Nanobody variants against a putative pterin-4-alpha-carbinolamine dehydratase

Target, a putative bacterial pterin-4-alpha-carbinolamine dehydratase: MSLADHKCIPCRGGVPPLPADRTQNLLQELGRGWALNAQGHLERLYTFKDFAQSLAFANKVGAVAEAEGHHPDLYVAWGKCTVEIWTHKINGLTESDFYLAAKADREFEPFRAGA

Starting nanobody, numbered sequentially: EVQLVESGGGLVQPGGSLTLSCAASGSTSSINAMAWYRQAPGKKRELVAGINWFGRTYYMDSVKGRFTISRDNAKNSVYLQMNSLRAEDTAVYYCAATRYDSDGYYIYYWGQGTLVTVSS

The two are predicted to dock like this:
Amino acid sequence: MSLADHKCIPCRGGVPPLPADRTQNLLQELGRGWALNAQGHLERLYTFKDFAQSLAFANKVGAVAEAEGHHPDLYVAWGKCTVEIWTHKINGLTESDFYLAAKADREFEPFRAGA
Amino acid sequence: EVQLVESGGGLVQPGGSLTLSCAASGSTSSINAMAWYRQAPGKKRELVAGINWFGRTYYMDSVKGRFTISRDNAKNSVYLQMNSLRAEDTAVYYCAATRYDSDGYYIYYWGQGTLVTVSS
Repeated sequence: MSLADHKCIPCRGGVPPLPADRTQNLLQELGRGWALNAQGHLERLYTFKDFAQSLAFANKVGAVAEAEGHHPDLYVAWGKCTVEIWTHKINGLTESDFYLAAKADREFEPFRAGA
Repeated sequence: EVQLVESGGGLVQPGGSLTLSCAASGSTSSINAMAWYRQAPGKKRELVAGINWFGRTYYMDSVKGRFTISRDNAKNSVYLQMNSLRAEDTAVYYCAATRYDSDGYYIYYWGQGTLVTVSS
């Protein structure tokens, strides 16, 4: 069962963030492009040929976030979309952050160069 | 291939101010974010403040309202204005920059550090 097949689970506060070894294992499972940014949040920059494509991708990720009840920060510019994911209630990472990251990667497949 | 040079550290009294500067050179057009970290003796390096390519800033809680990060894109430089300094701000401050390489890996670059000592 891939990460993208898991349902995001709402965080109920008071839950500890993922331990470092679990975080690293999930990060390896996500694959290239994803990293922990300076704040310890999941971050990936997606690139596109124009603004219309980057906005279309952001809208697809937004639709997934609404359906899952788990939301990223999205930053869109000409040919770029940065997706940043963390669990606000615990100010850290949960499995759902990684599930949402994998779902964003799935939404990117139709936008890959040569598609 | 990004080089970072920090400046502006020194000795200052509690309640004083310093401005740290970090100049980036090399492949600067691909920089995703720049940040200041600090490390006190015997402690882990911690993020102090950051600014990304779309201008969003971040501050650790203990420095909010006292420190301000800013960026000069024309000079490829980032600044940390530190006001109302306290003894607990004593640390070596490091400039960091991040970029994505052509394979999508997230790469950190670090400066050499500049010492800030807050002592009466």

All structures and binding outcomes here are model predictions, and experiments might show otherwise.

1. R56H+Y106K alters CDR2 and CDR3 of the starting binder, which has no reliable pose from which to read contacts. Set against this first working design, the variant is predicted to underperform. It also lacks a dependable pose, so contacts cannot explain the decline.

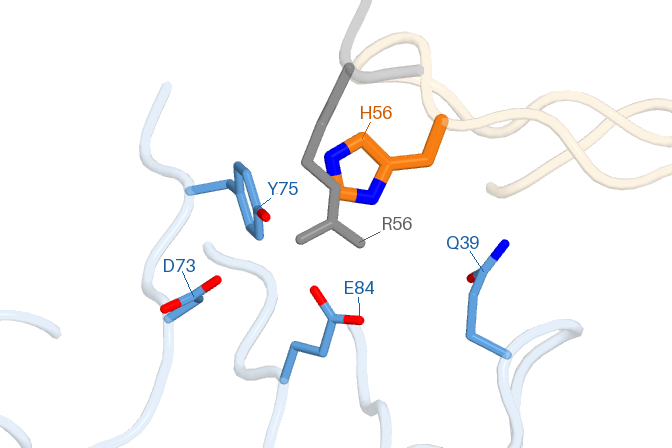
R56H near target Q39, D73, Y75 and E84, with the old side chain gray, the new one orange and target residues blue. Only one of the repeated predictions is pictured each time, with dashes for its possible hydrogen bonds; the description keeps to bonds found in a majority of the models.

2. F54R+T57I changes two CDR2 residues whose contacts are likewise unknown. Bearing this pair, the binder is predicted to bind far more strongly and becomes the working design. It now docks convincingly, although R54 only grazes target Y75 and I57 only grazes target Q39. Such light contacts do not explain so large a gain.

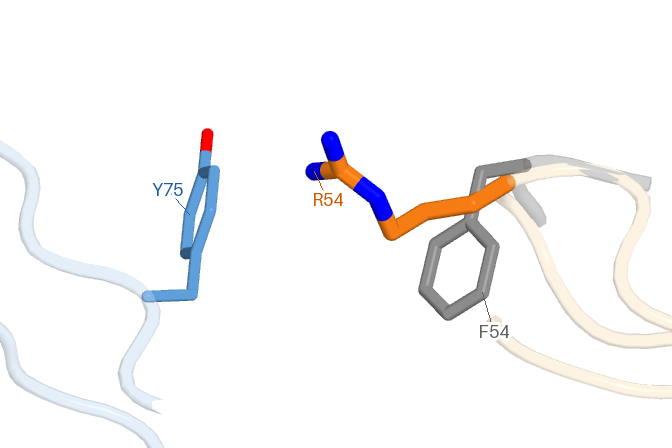
F54R beside target Y75, with the old binder laid onto the new pose.

3. Y105N+Y108R replaces two CDR3 tyrosines: Y105 rests on target R32 and G33, and Y108 hydrogen-bonds to the backbone of target L36. The modelled grip loosens sharply. No reliable pose remains, perhaps because losing both rings removes too much packing surface.

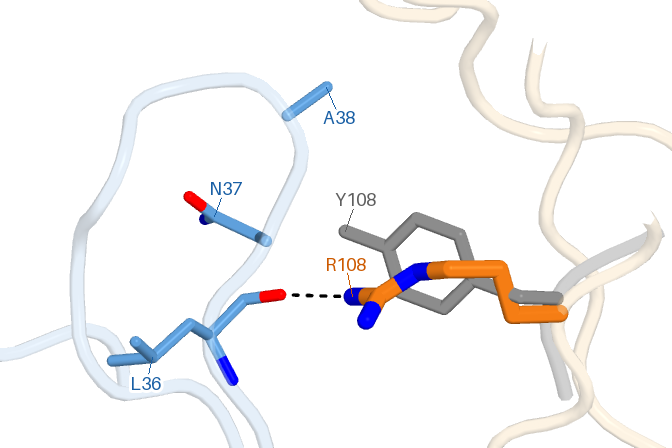
Y108R beside target L36, N37 and A38.

4. Y58H+G104Y changes Y58, which lies against target Q39, and G104, which just reaches target L45. This binder falls far behind the working design in predicted binding and cannot be placed with confidence. Tyrosine may be too bulky beside L45, though this step does not separate the two changes.

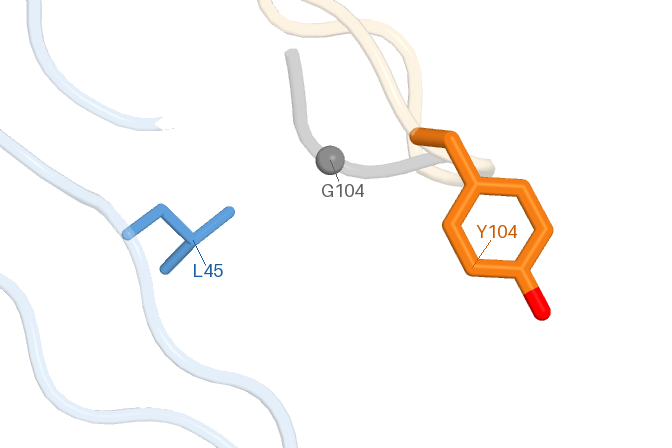
G104Y beside target L45, with the variant laid onto the earlier pose.

5. Y105Q+Y106M replaces the ring on target R32 and G33 and its neighbour on target A35 and N37. The binder is expected to bind more avidly, and both changes carry forward. Q105 hydrogen-bonds to the backbone of target G33, while M106 keeps the old contacts and adds target E43. Flexible side chains may follow this surface better than two adjacent rings.

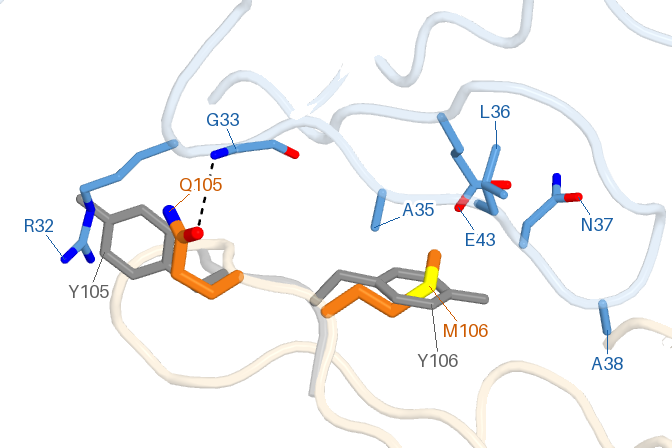
Y105Q+Y106M with target R32, G33, A35, N37 and E43.

6. W53F+Y58H alters the CDR2 rings lying on target Y75 and Q39, respectively. In predicted standing, the variant roughly matches the working design, which stays. F53 loses steady contact, while H58 holds Q39 and hydrogen-bonds to its backbone. Binder R54 and R56 engage Y75, and Y108 bonds to the backbone of target A38, so gains may offset the loss. Tolerance of H58 here casts suspicion on G104Y in step 4.

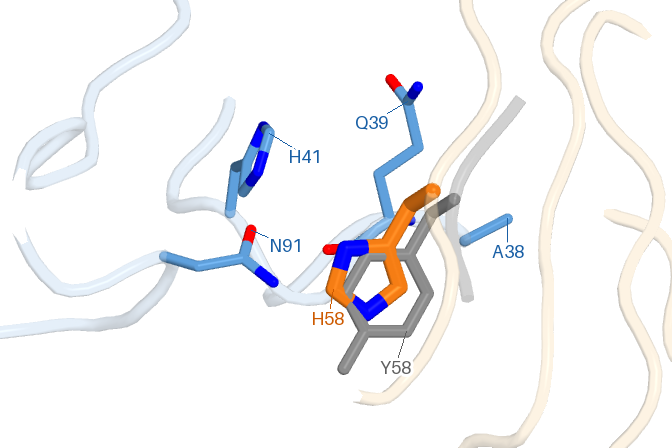
Y58H among target A38, Q39, H41 and N91.

7. N52D+Y58R changes N52, which brushes target Q39, and Y58, which leans on it. With this pair, computed binding strength is about unchanged, and neither change is kept. D52 remains peripheral, while R58 contacts target Q39 and N91 and hydrogen-bonds to both backbones. Binder R54 gains a salt bridge to target E84, but R56 trades its bridge to target D73 for a backbone bond to Q39. These exchanges plausibly cancel.

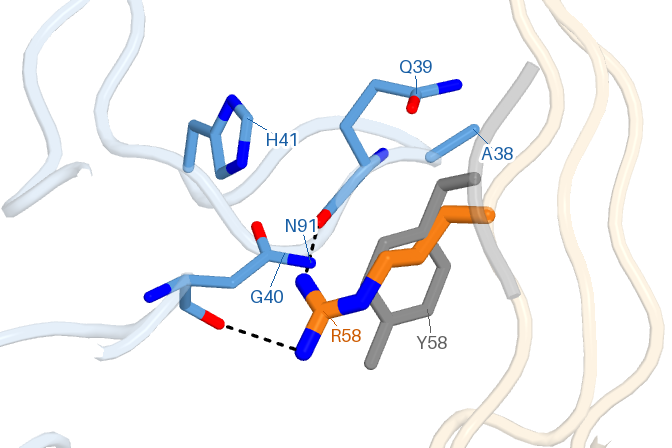
Y58R among target A38, Q39, H41 and N91.

8. Y58W+G104A+Y108F changes the ring on target Q39, the glycine grazing target L45 and the tyrosine bonded to the backbone of target L36. The predicted grip tightens, and this becomes the working design. W58 covers target A38 and Q39, A104 rests on L45, and F108 lies against target N37 and A38. Binder Y37 gains a hydrogen bond to the A38 backbone, and R56 gains one to Q39. Closer nonpolar packing probably helps, but no single change can take the credit.

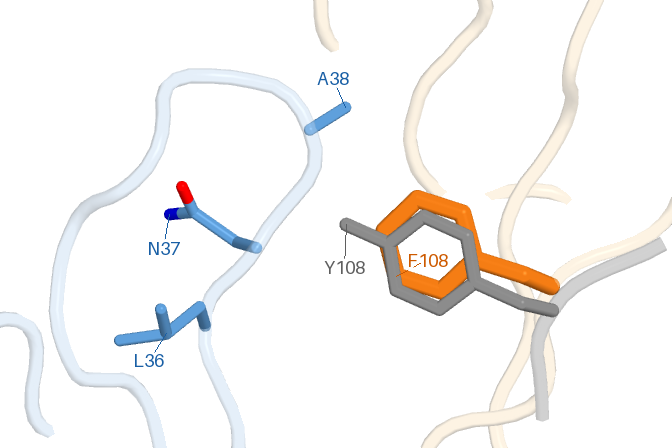
Y108F beside target L36, N37 and A38.

9. A35M+W58T+F108Y changes three binder residues around target A38: A35 skims it, W58 covers it and target Q39, and F108 meets it and target N37. The resulting binder is predicted to underperform the working design. M35 reaches A38, but T58 touches only Q39 and Y108 returns to the backbone of target L36. Binder Y37 loses its bond to A38, suggesting a poorer fit around this loop.

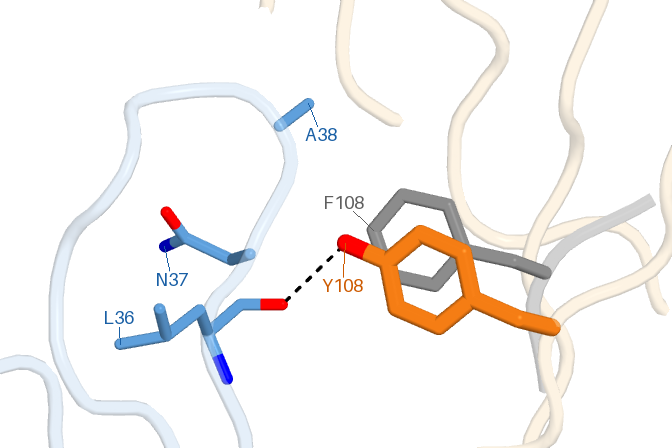
F108Y beside target L36, N37 and A38.

10. W58L+F108Q removes both rings that cover target N37 through Q39. The binder is expected to bind far less avidly than the working design. It has no trustworthy pose, which suggests that a smaller aliphatic group and a polar amide cannot together replace those broad surfaces.

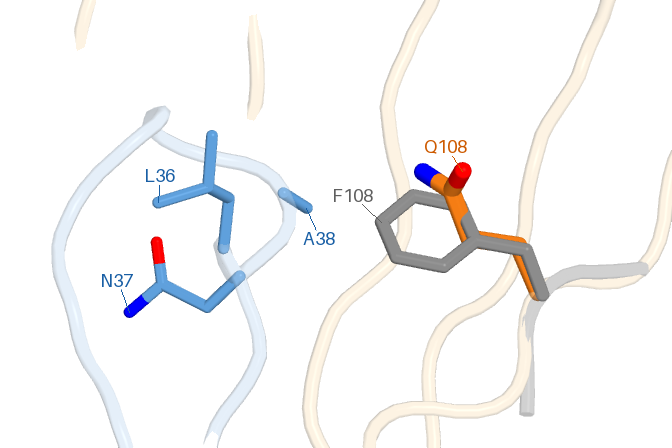
F108Q near target L36, N37 and A38, with the variant laid onto the earlier pose.

11. R54F+R56N+A104D changes R54, barely reaching target Y75; R56, salt-bridged to target D73 and E84 and bonded to Q39; and A104, on target L45. The variant's computed standing is far below the working design's. F54 meets target Y75 and T82, N56 hydrogen-bonds to Y75, and D104 keeps L45 while bonding to target T47. Binder W53 leaves Y75. Losing the salt bridges is a likely cost, since asparagine cannot balance the acidic pair.

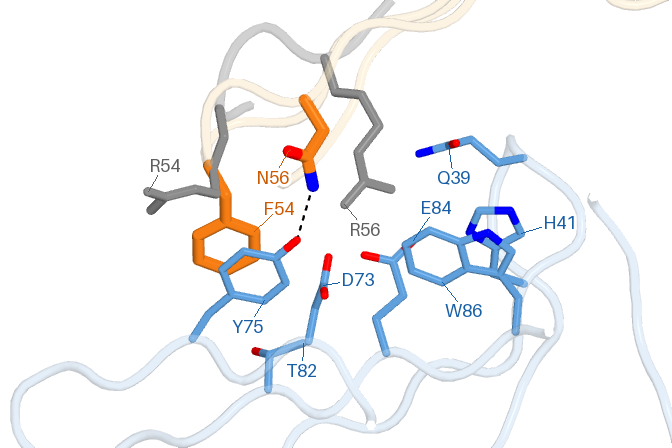
R54F+R56N with target Q39, D73, Y75, T82 and E84.

12. W53V+F108L replaces the ring on target Y75 and the ring on target N37 and A38. Bearing these changes, the binder is predicted to bind much less strongly. Neither new residue holds a contact, probably for lack of reach. Binder A33, A35 and G50 pick up contacts on the target's A38–Q39 loop, but W58 loses its hold there.

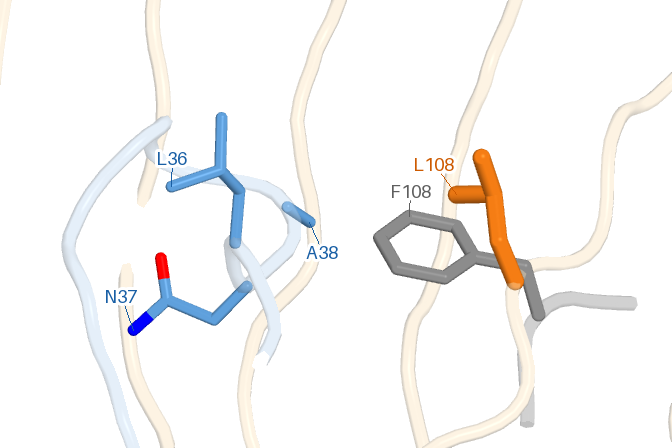
F108L near target L36, N37 and A38.

13. W53Y+R54Y+W58Y changes W53, lying on target Y75; R54, skimming it; and W58, covering target A38 and Q39. The modelled grip loosens greatly. Y53 loses steady contact as Y54 takes over Y75, and Y58 exchanges A38 for target N91. Binder R56 meets target W86 but loses its bond to Q39. Aromatic character alone seems insufficient to preserve the fit.

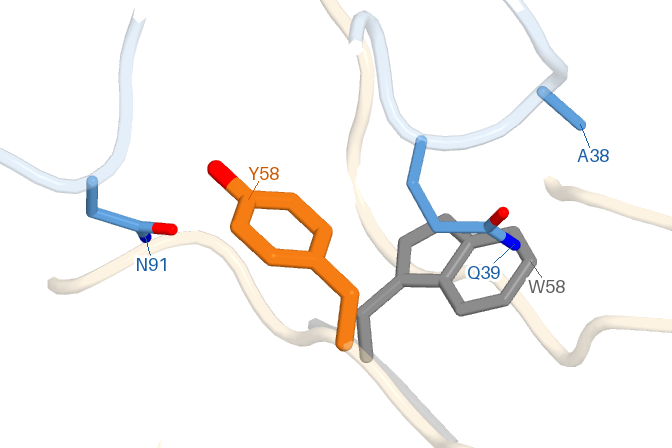
W58Y beside target A38, Q39 and N91.

14. N32P+Y100Q changes the CDR1 and CDR3 residues that hydrogen-bond to target E43, with Y100 also resting on target L45. This binder trails the working design badly in predicted binding and has no dependable pose. Proline cannot donate a hydrogen bond and may bend CDR1, while glutamine lacks the ring, so either could be responsible.

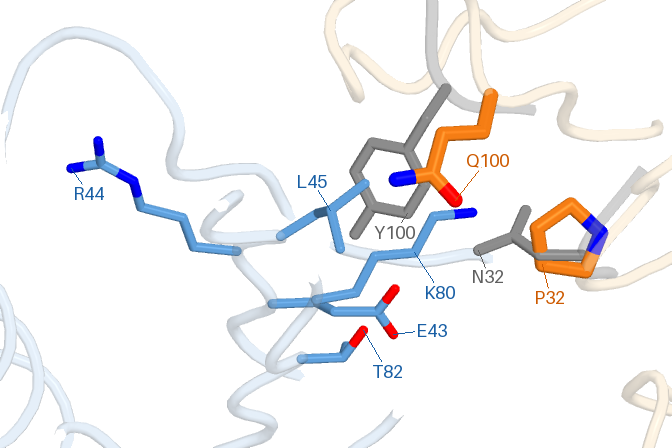
N32P+Y100Q near target E43, R44 and L45, with the variant laid onto the earlier pose.

15. W58Y+F108V changes the two rings covering target N37 through Q39. The binder is expected to bind much less avidly. Y58 retains only Q39, V108 makes no lasting contact, and binder Y37 loses its bond to target A38. The smaller side chains probably leave this loop poorly enclosed.

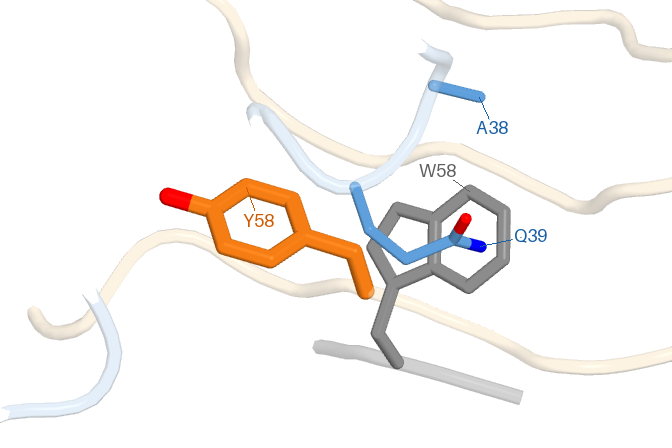
W58Y beside target A38 and Q39.

16. R54I+Y100I+M106R changes R54, at the edge of target Y75; Y100, on target E43 and L45; and M106, across target A35, N37 and E43. Set against the working design, the variant is predicted to fare far worse. In a different pose, I54 meets Y75, and I100 meets L45 and bonds through its backbone to target T47. R106 finds no steady partner. The lost contacts with E43 may contribute, but the shifted pose obscures the cause.

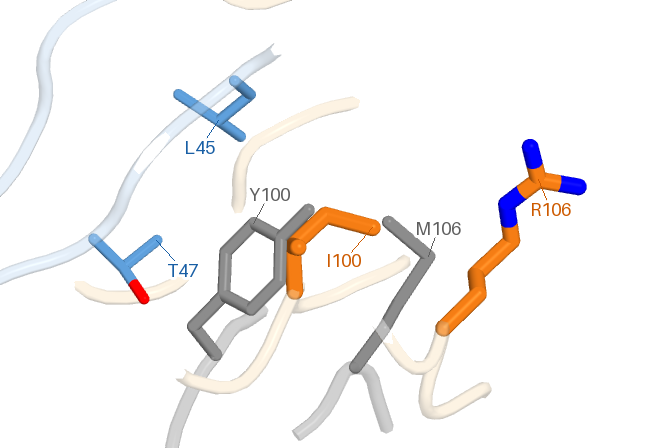
Y100I+M106R with target L45 and T47, the old binder laid onto the new pose.

17. A104V+Q105D changes the alanine on target L45 and the glutamine bonded to the backbone of target G33. With this pair, predicted binding is far weaker, and no reliable pose emerges. Branched valine may crowd L45, while aspartate is shorter than glutamine and lacks its donor group.

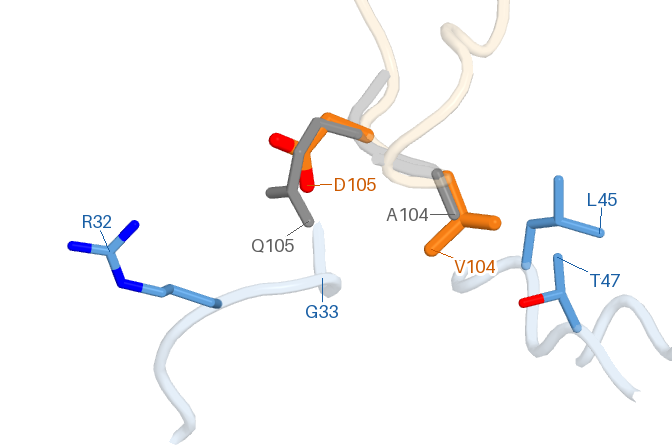
A104V+Q105D near target R32, G33, L45 and T47, with the variant laid onto the earlier pose.

18. W58Y+A104V+M106F changes W58, on target A38 and Q39; A104, on target L45; and M106, on target A35, N37 and E43. The computed grip loosens sharply, and the binder cannot be docked with confidence. Crowding by V104 would fit step 17 too, but neither step isolates it.

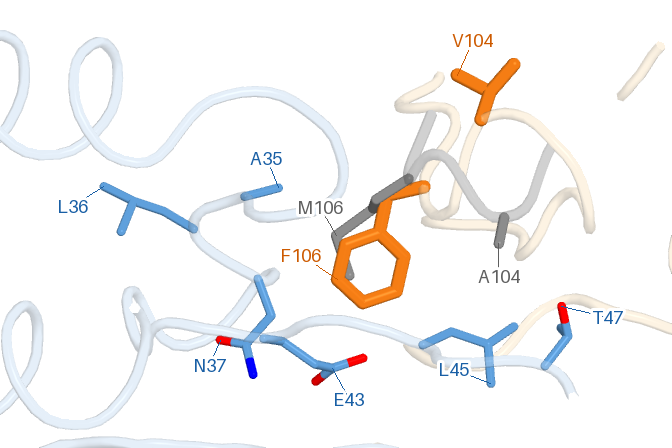
A104V+M106F near target A35, N37, E43 and L45, with the variant laid onto the earlier pose.

The best design overall comes from step 8 and carries F54R+T57I+Y58W+G104A+Y105Q+Y106M+Y108F. It is predicted to bind far better than the start.

Final sequence: EVQLVESGGGLVQPGGSLTLSCAASGSTSSINAMAWYRQAPGKKRELVAGINWRGRIWYMDSVKGRFTISRDNAKNSVYLQMNSLRAEDTAVYYCAATRYDSDAQMIFYWGQGTLVTVSS

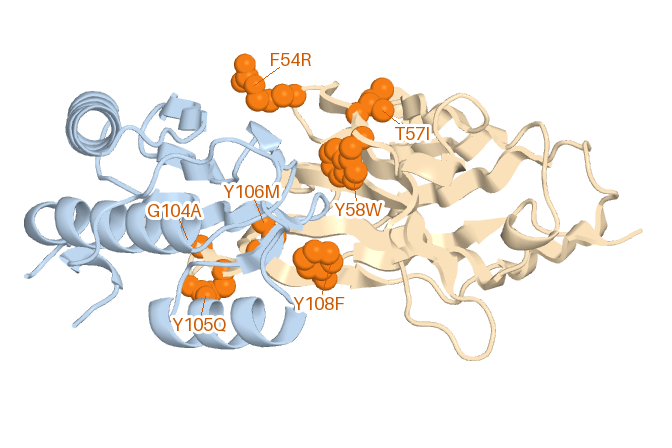
The whole final complex, with the target pale blue, the binder pale orange and side chains that differ from the start as orange spheres.

The predictions favor a binder that encloses target N37 through Q39 with aromatic side chains, W58 and F108, supported by framework Y37 and L47. They also favor a positive charge at binder position 56 facing target D73 and E84, and hydrogen-bond donors N32 and Y100 facing target E43. In CDR3, the preferred combination puts small A104 on target L45, neutral polar Q105 at the backbone of target G33, and flexible M106 across target A35, N37 and E43. Binder W53 covers target Y75, although its neighbours appear to compensate in one variant. R54 and I57 are worth keeping together, even though contacts do not explain their predicted benefit.

The predictions disfavor combinations that remove the ring at 108, put anything larger than alanine at 104, neutralize 56 or give up the bonds to target E43. Because every step combines changes, these preferences for individual positions remain inferences.